# Designing an antibody Fv against an HTH merR-type domain

The target is an HTH merR-type domain-containing protein from Pseudomonadota: MPKIVDGKEFYLAHEVAKVAGISKQTLLRWITEKRVKDAAKRDRNGWRLFTEPEVEAISRFAQDGA

The starting Fv, numbered sequentially along each chain, is: VH: QVQLQESGPGLVKPSETLSLTCTVSGGSISSRLRFWGWIRQPPGKGLEWIGSIRPSGSANYNPSLKSRVTISVDTSKNQFSLKMNSMTAADTAVYYCARGDLGRDEDSGRPYMMPSDYWGQGTLVTVSS VL: QSALTQPPSVSGAPGQRVAISCTGSSADVGGLTDIHWYQQLPRTAPKLLIYGNEYRASGVPDRFSGSQSGTSASLVITGLQPEDEADYFCQSYDLRSREIVFGTGTKVTVL

A model of the two together, with the target as the first chain:
Amino acid sequence: MPKIVDGKEFYLAHEVAKVAGISKQTLLRWITEKRVKDAAKRDRNGWRLFTEPEVEAISRFAQDGA
Amino acid sequence: QVQLQESGPGLVKPSETLSLTCTVSGGSISSRLRFWGWIRQPPGKGLEWIGSIRPSGSANYNPSLKSRVTISVDTSKNQFSLKMNSMTAADTAVYYCARGDLGRDEDSGRPYMMPSDYWGQGTLVTVSS
Amino acid sequence: QSALTQPPSVSGAPGQRVAISCTGSSADVGGLTDIHWYQQLPRTAPKLLIYGNEYRASGVPDRFSGSQSGTSASLVITGLQPEDEADYFCQSYDLRSREIVFGTGTKVTVL
């Protein structure tokens, strides 16, 4: 479930992984390998804050047989 | 902020068809990351899922209700709807529309509706002669 | 088929800890996804508290926590407050039957 930050919805990495049907470890590996774009924004604790377009792109990549 | 609002009749006669509409504001019903669901709650009782639909029109229904339920989406109006045929007194309940997120099972890749994070306020539908 | 059983009621005094169980049948264990929790105040829509077994929804206080072990999940409320008096429902999804499954519901009473 996305969280609201400054009136906008953001997804945490574990939520993105769930949407894409992959483990969080796989998502982080794809980011490290630059197969998908990293989140542009992070929270105060350094956690990735993914926007809906970013989540949609990652989900699409996973479905296309990443 | 995304908001959902149910609309439709509060009174339905036995054997008639219930028709409810959920209007979504503050967000697009067409987002591929969403499911849109209908849940009902008889007075003083638990929650019962009726069905869910993706923006594509792909729907899943509670098997006990499937024979008389249709859920549809109208992207041009940013709405989704519920039709339930052959209403009886047992169908008297508060009806909720809700948004959920797309989830996928890691092993099978099967999509499913993750928890409803936005609910309408609910509308009481009474089935009475 | 799929069923999530909860105790009908639990109670506690202000400041105390209460726990609510949510148990799937052994026949359902392999088909159910994560457990989610809702709070329903009188005459209002359910409100998401916990999703994905353990994650708090936005705005939910730290005194609410969730966990899952085996066939069972638990919602714990520490530091119980009068406003926590409500009905609580767990929810999961059965991948085999393609159904959203709600728990039987638990009334929390604050003494």

All structures here are computer models, and every binding outcome is a prediction drawn from them, not a measurement.

## The CDR-H3 loop and the VL framework

What happens with VH G109R/VL Y51D? The pair gives a better predicted binder and becomes the parent sequence, the base for further replacements. VH G109 has no lasting contact, whereas arginine hydrogen-bonds to the backbone of target A20 and G21. VL Y51 gives up packing on target M1 and E15 and a hydrogen bond to E15, leaving aspartate near that like charge. This step cannot divide the credit.

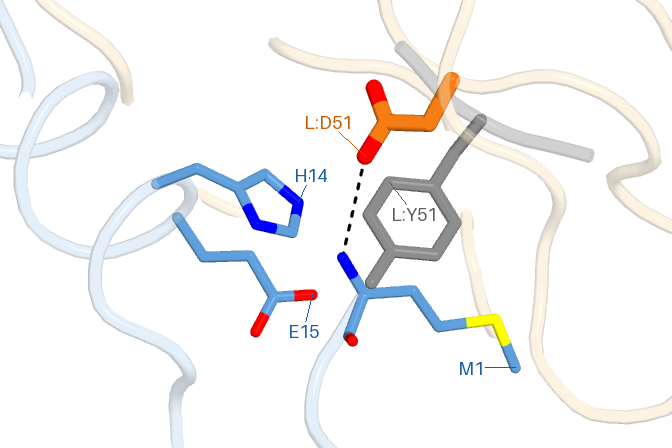
VL Y51D beside target M1, H14 and E15, with the old side chain gray, the new one orange and target residues blue. Each close-up shows one of several predicted models, with close polar atoms joined by dashes; the text follows the consensus of the predictions, so the two can differ.

How does VH R99L/E106T fare? It ranks far worse and is dropped. In the parent, VH R99 forms a salt bridge with target E9, and VH E106 lies against target G21 and I22. The variant cannot be placed confidently on the target. Leucine cannot make that bridge, a plausible cause, though both positions change together.

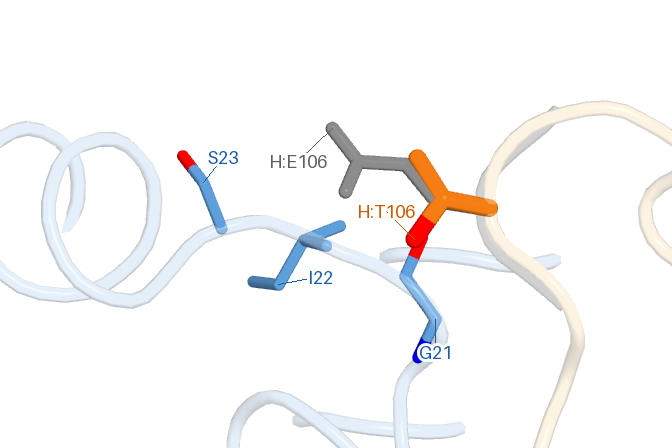
VH E106T with target G21, I22 and S23.

What about VH E106I? This ranks better and joins the parent sequence. Contact shifts from target G21 and I22 to I22 and S23. A branched hydrocarbon probably suits this uncharged patch better than a carboxylate, which is costly to pull out of water.

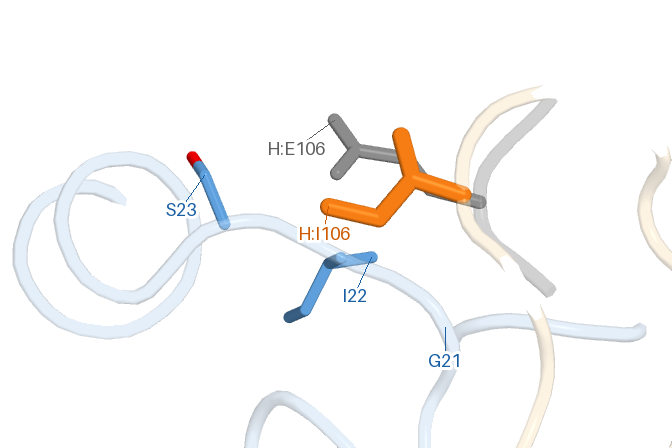
VH E106I with target G21, I22 and S23.

What does the reversal VL D51Y do? It makes a poorer predicted binder, so aspartate stays. Tyrosine packs against target M1, H14 and E15 and hydrogen-bonds to E15, but loses a salt bridge to target K18 that aspartate makes in the current parent. Here that bridge seems to outweigh both the ring's contacts and the repulsion from E15.

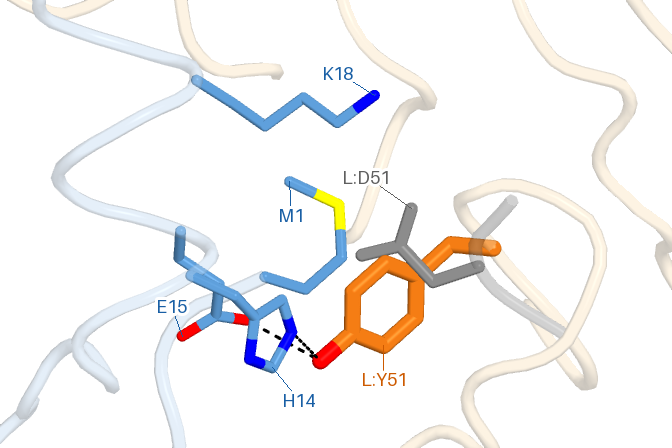
VL D51Y with target M1, H14, E15 and K18.

## Around target M1, Y11 and V19

Where does VH P115E land? It ranks about level with the parent and is not kept. Proline has no steady contact, while glutamate hydrogen-bonds to the backbone of target M1. VH R104 also gains contacts, but VH R34 loses its salt bridge to target E52 and VH D101 leaves target Y11. Gains and losses may cancel.

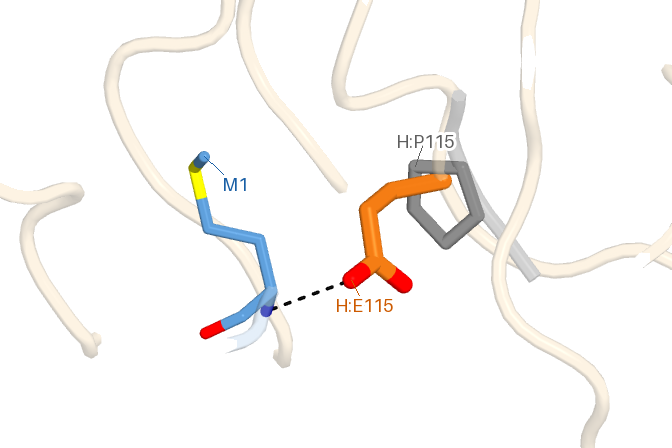
VH P115E with target M1.

What comes of VH D101L? The design is a better predicted binder and becomes the parent. Aspartate packs against target Y11 and hydrogen-bonds to it; leucine gives up that bond but touches both Y11 and V19. An aromatic ring and a valine offer a greasy surface, which likely favors a nonpolar partner.

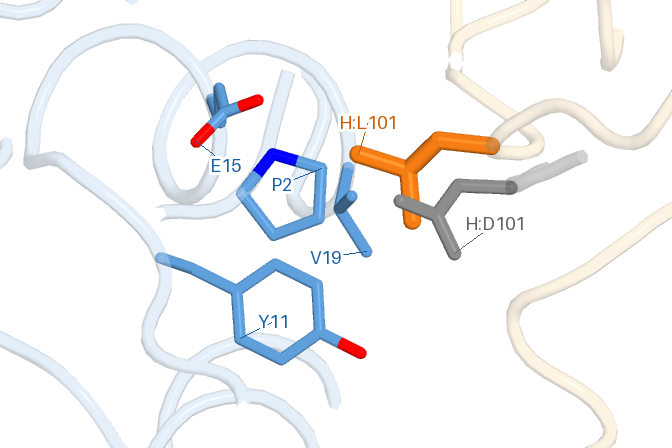
VH D101L with target P2, Y11, E15 and V19.

How do VH G103R/I106A/D117S fare together? They rank far worse, and all are discarded. VH R103 leans on target K18, which glycine only grazes. However, VH A106 no longer reaches target I22 and S23, and VH S117 keeps target M1 but loses P2. VH L101 and M114 lose their packing too. The damage is widespread, and no single replacement can be blamed.

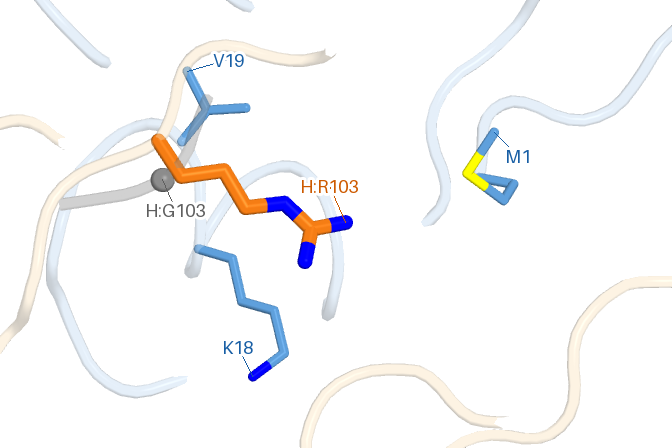
VH G103R with target M1, K18 and V19.

What does VL D51Y do with VH L101 in place? Again it ranks worse, and the parent stands. The ring rests on target M1 and E15 and hydrogen-bonds to H14 and E15, but the bridge to target K18 goes. VH D117 also leaves target P2 and sits near the like charge of E9, which may add to the cost.

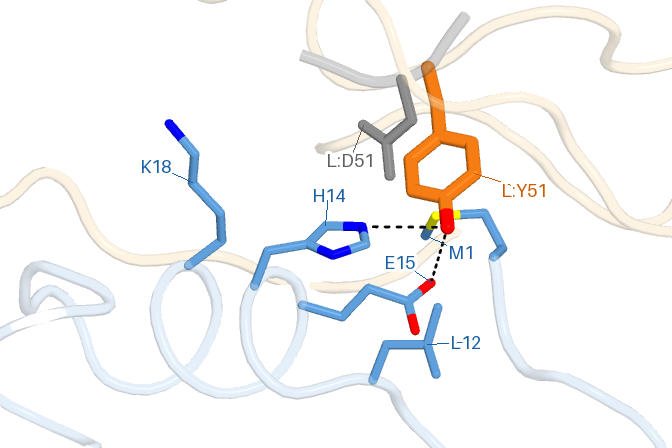
VL D51Y with target M1, L12, H14, E15 and K18.

## Charged partners of target K18 and E9

What is the effect of VL D34E? The ranking hardly moves, so aspartate is retained. Both acids form a salt bridge with target K18, whose flexible side chain can presumably accommodate either length.

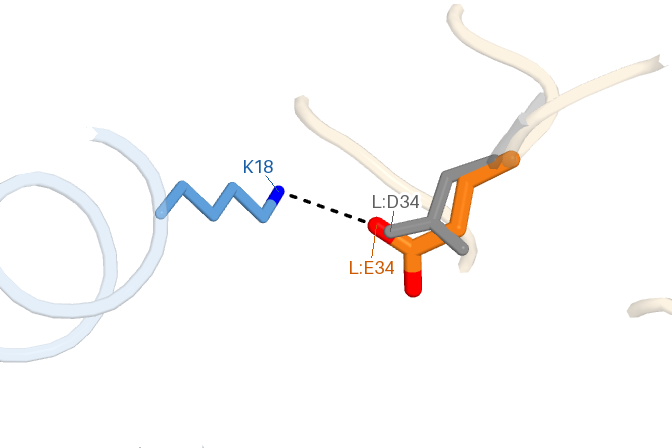
VL D34E with target K18.

And VH R34L/R99N/R109S? This is a far poorer predicted binder and is set aside. Both salt bridges to target E9, from VH R34 and R99, disappear, as does R34's hydrogen bond to target Y11. Leucine only brushes target P2 and Y11, and asparagine finds no stable partner. Serine loses VH R109's bonds to the backbone of target A20 and G21. The arginines appear important as a group, though their shares are unknown.

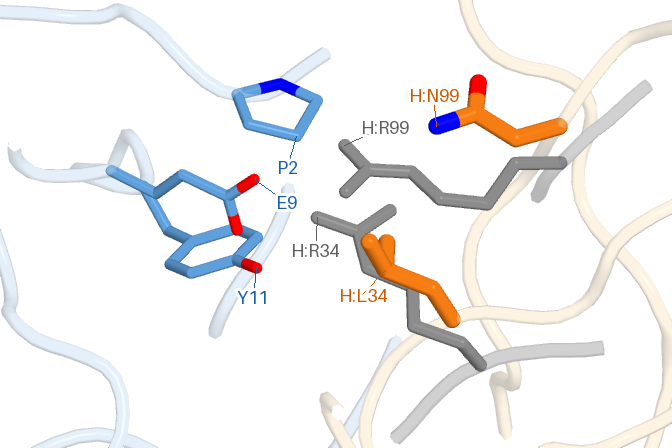
VH R34L/R99N with target P2, E9 and Y11.

## The rim near target K18 and H14

What follows from VH Y112I? It ranks much the same and is not adopted. Tyrosine makes only glancing contact with target K18, and isoleucine makes none that persists, so there seems little to lose here.

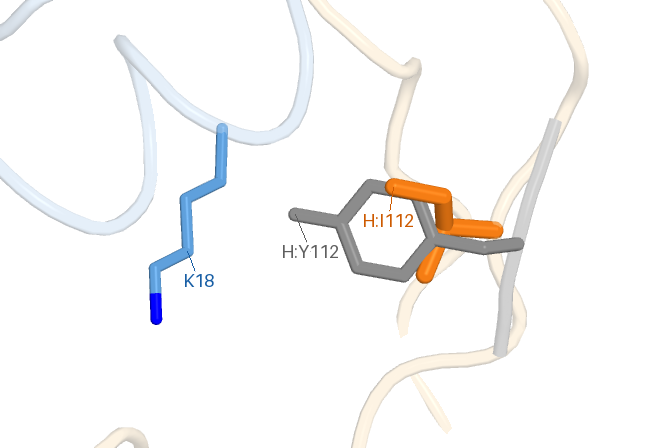
VH Y112I with target K18.

How does VL Y55W compare? Predicted binding is essentially unchanged, and tyrosine stays. Either ring lies against target H14, so the larger one finds no new partner. VL D34 loses its bridge to target K18 without an evident penalty.

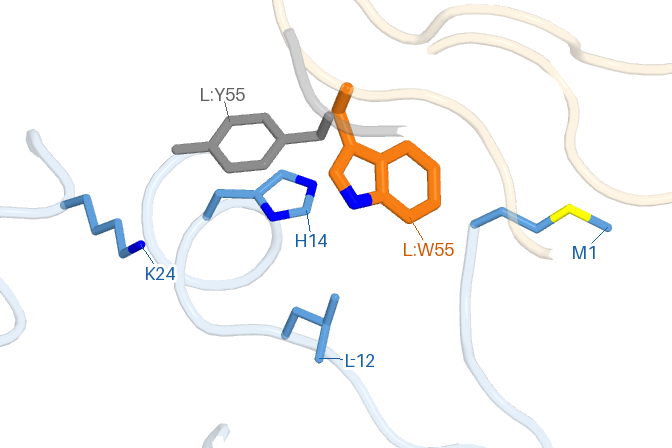
VL Y55W with target M1, L12, H14 and K24.

## The target's N-terminus

What does VH D117T bring? A worse ranking, so it is left behind. Both residues pack against target M1 and P2, and VL A57 even gains contact with M1. The contacts do not explain this result.

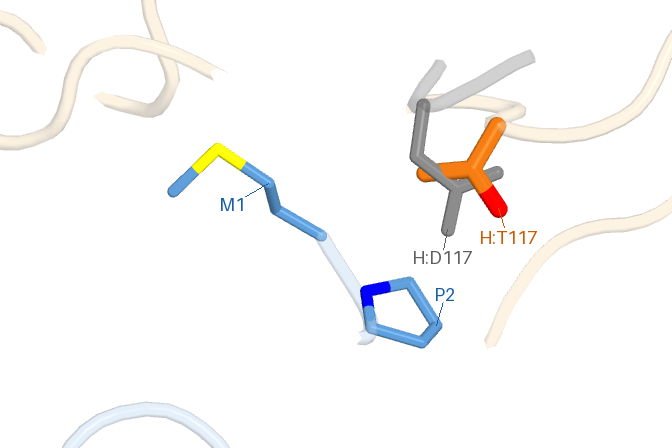
VH D117T with target M1 and P2.

What happens when VH P115E/D117E and VL D51Y come together? The design ranks better, and all three enter the parent sequence. VH E115 hydrogen-bonds to the backbone of target M1, despite sitting near the like charge of target E15. VH E117 keeps M1 and P2 and adds a hydrogen bond to target Y11. VL Y51 trades the bridge to target K18 for packing on M1, H14 and E15. Since P115E alone is neutral and D51Y alone ranks worse, the gain presumably comes from E117 or from the combination.

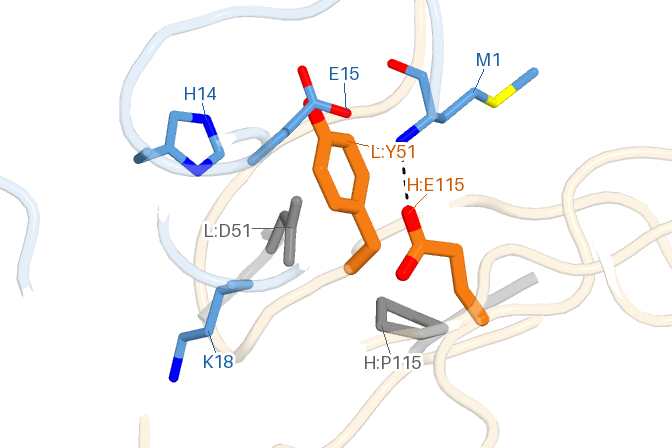
VL D51Y and VH P115E with target M1, H14, E15 and K18.

## Along CDR-H3 and across to VL

How does VH R104G/I106L/Y118T turn out? It ranks far worse and goes no further. VH G104 keeps a backbone hydrogen bond to target K18 and adds one to V19, but loses arginine's packing and hydrogen bond with target Q63. VH L106 holds target G21 and I22 but not S23, and VH T118 loses tyrosine's packing on target M1 and P2. VH R109's backbone bonds also vanish. These losses probably add up, but none is isolated.

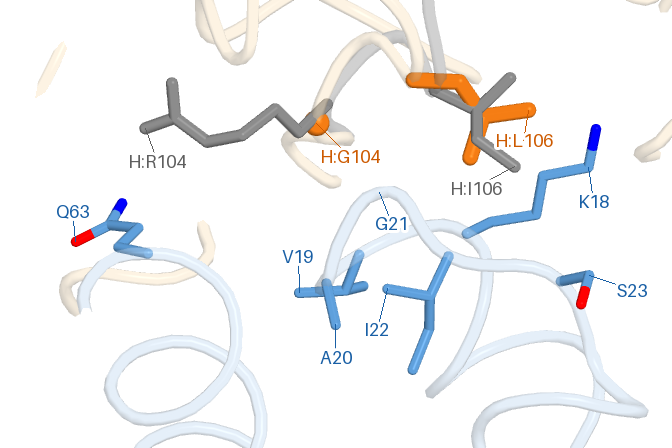
VH R104G/I106L with target K18, V19, A20, G21, I22, S23 and Q63.

What about VL D34Y? It is neither a better nor a poorer predicted binder, and the parent is unchanged. The salt bridge to target K18 gives way to packing against the same lysine, suggesting that a charge is optional here.

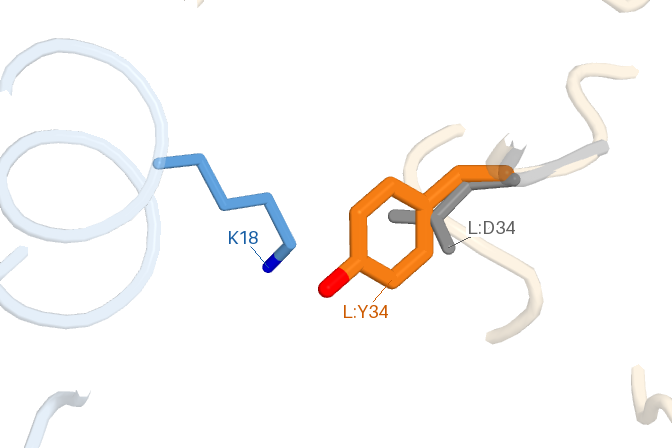
VL D34Y with target K18.

What does the reversal VH E117D do? It ranks worse, so glutamate remains. The shorter aspartate keeps target M1, loses P2 and the hydrogen bond to Y11, and sits near the negative charge of target E9. VH R34 and L101 also lose packing on Y11, and R34 its bridge to target E52. This isolates position 117, where glutamate's extra reach appears to matter in this background.

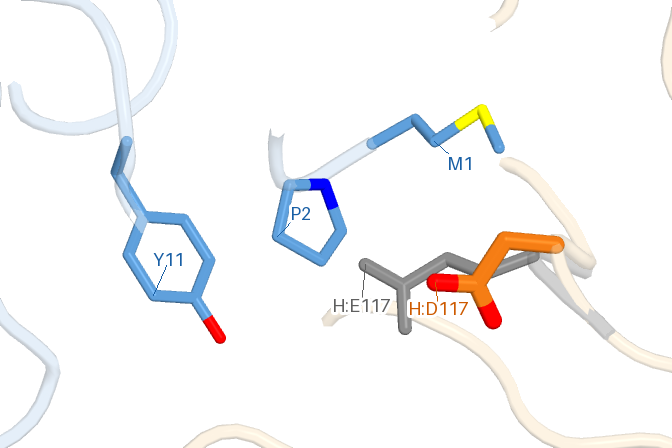
VH E117D with target M1, P2 and Y11.

Where does VH R104L/Y112R stand? It ranks about even with the parent and is not carried forward. VH L104 loses the hydrogen bond to target Q63 but packs on Q63 and A20, and its backbone bonds to target K18 and V19. VH R112 puts a positive charge near K18, which tyrosine only skims. Arginine thus seems replaceable at 104, although opposing effects could be hidden in the pair.

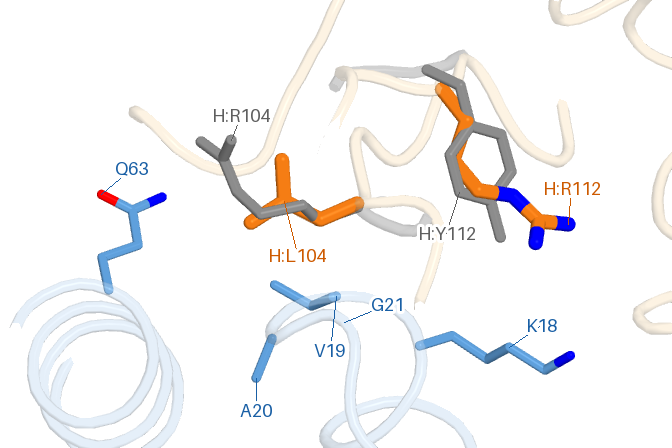
VH R104L/Y112R with target K18, V19, A20, G21 and Q63.

## What the target wants

The best design carries VH D101L/E106I/G109R/P115E/D117E, with VL back at its starting sequence. It is a far better predicted binder than the starting Fv, and its interface is modeled with confidence: VH: QVQLQESGPGLVKPSETLSLTCTVSGGSISSRLRFWGWIRQPPGKGLEWIGSIRPSGSANYNPSLKSRVTISVDTSKNQFSLKMNSMTAADTAVYYCARGLLGRDIDSRRPYMMESEYWGQGTLVTVSS VL: QSALTQPPSVSGAPGQRVAISCTGSSADVGGLTDIHWYQQLPRTAPKLLIYGNEYRASGVPDRFSGSQSGTSASLVITGLQPEDEADYFCQSYDLRSREIVFGTGTKVTVL

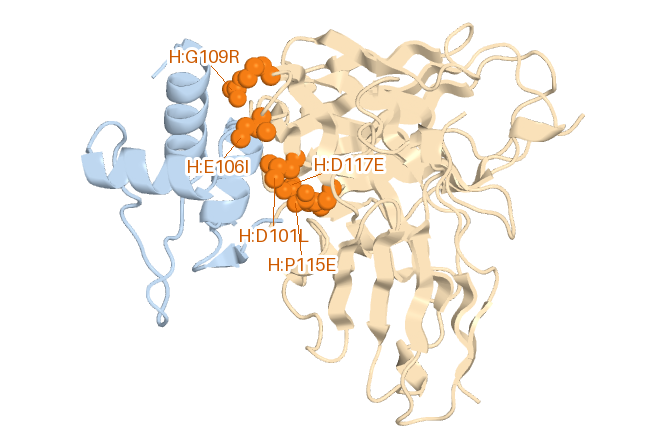
The final complex, with the target pale blue, the binder pale orange and side chains that differ from the start as orange spheres.

The predictions favor arginines at VH 34 and 99 facing target E9, with R34 also reaching E52, and another at VH 109 bonding to the backbone of target A20 and G21. The evidence for these comes from combined replacements. Single replacements support nonpolar side chains at two sites: leucine at VH 101 against target Y11 and V19, and isoleucine at VH 106 along target G21 to S23.

At the target's N-terminus, the models favor glutamate at VH 117, long enough to bond to target Y11, with VH Y118 covering M1 and P2. VL 51 depends on context: aspartate ranks better in the earlier parents, while tyrosine appears in the best design alongside VH E115 and E117. VL 34, VL 55 and VH 112 tolerate the replacements tried.

The predictions argue against stripping away the arginines around target E9, putting short acids or glutamate back on the nonpolar patches at VH 101 and 106, shortening VH 117, or shrinking several packing residues of CDR-H3 at once.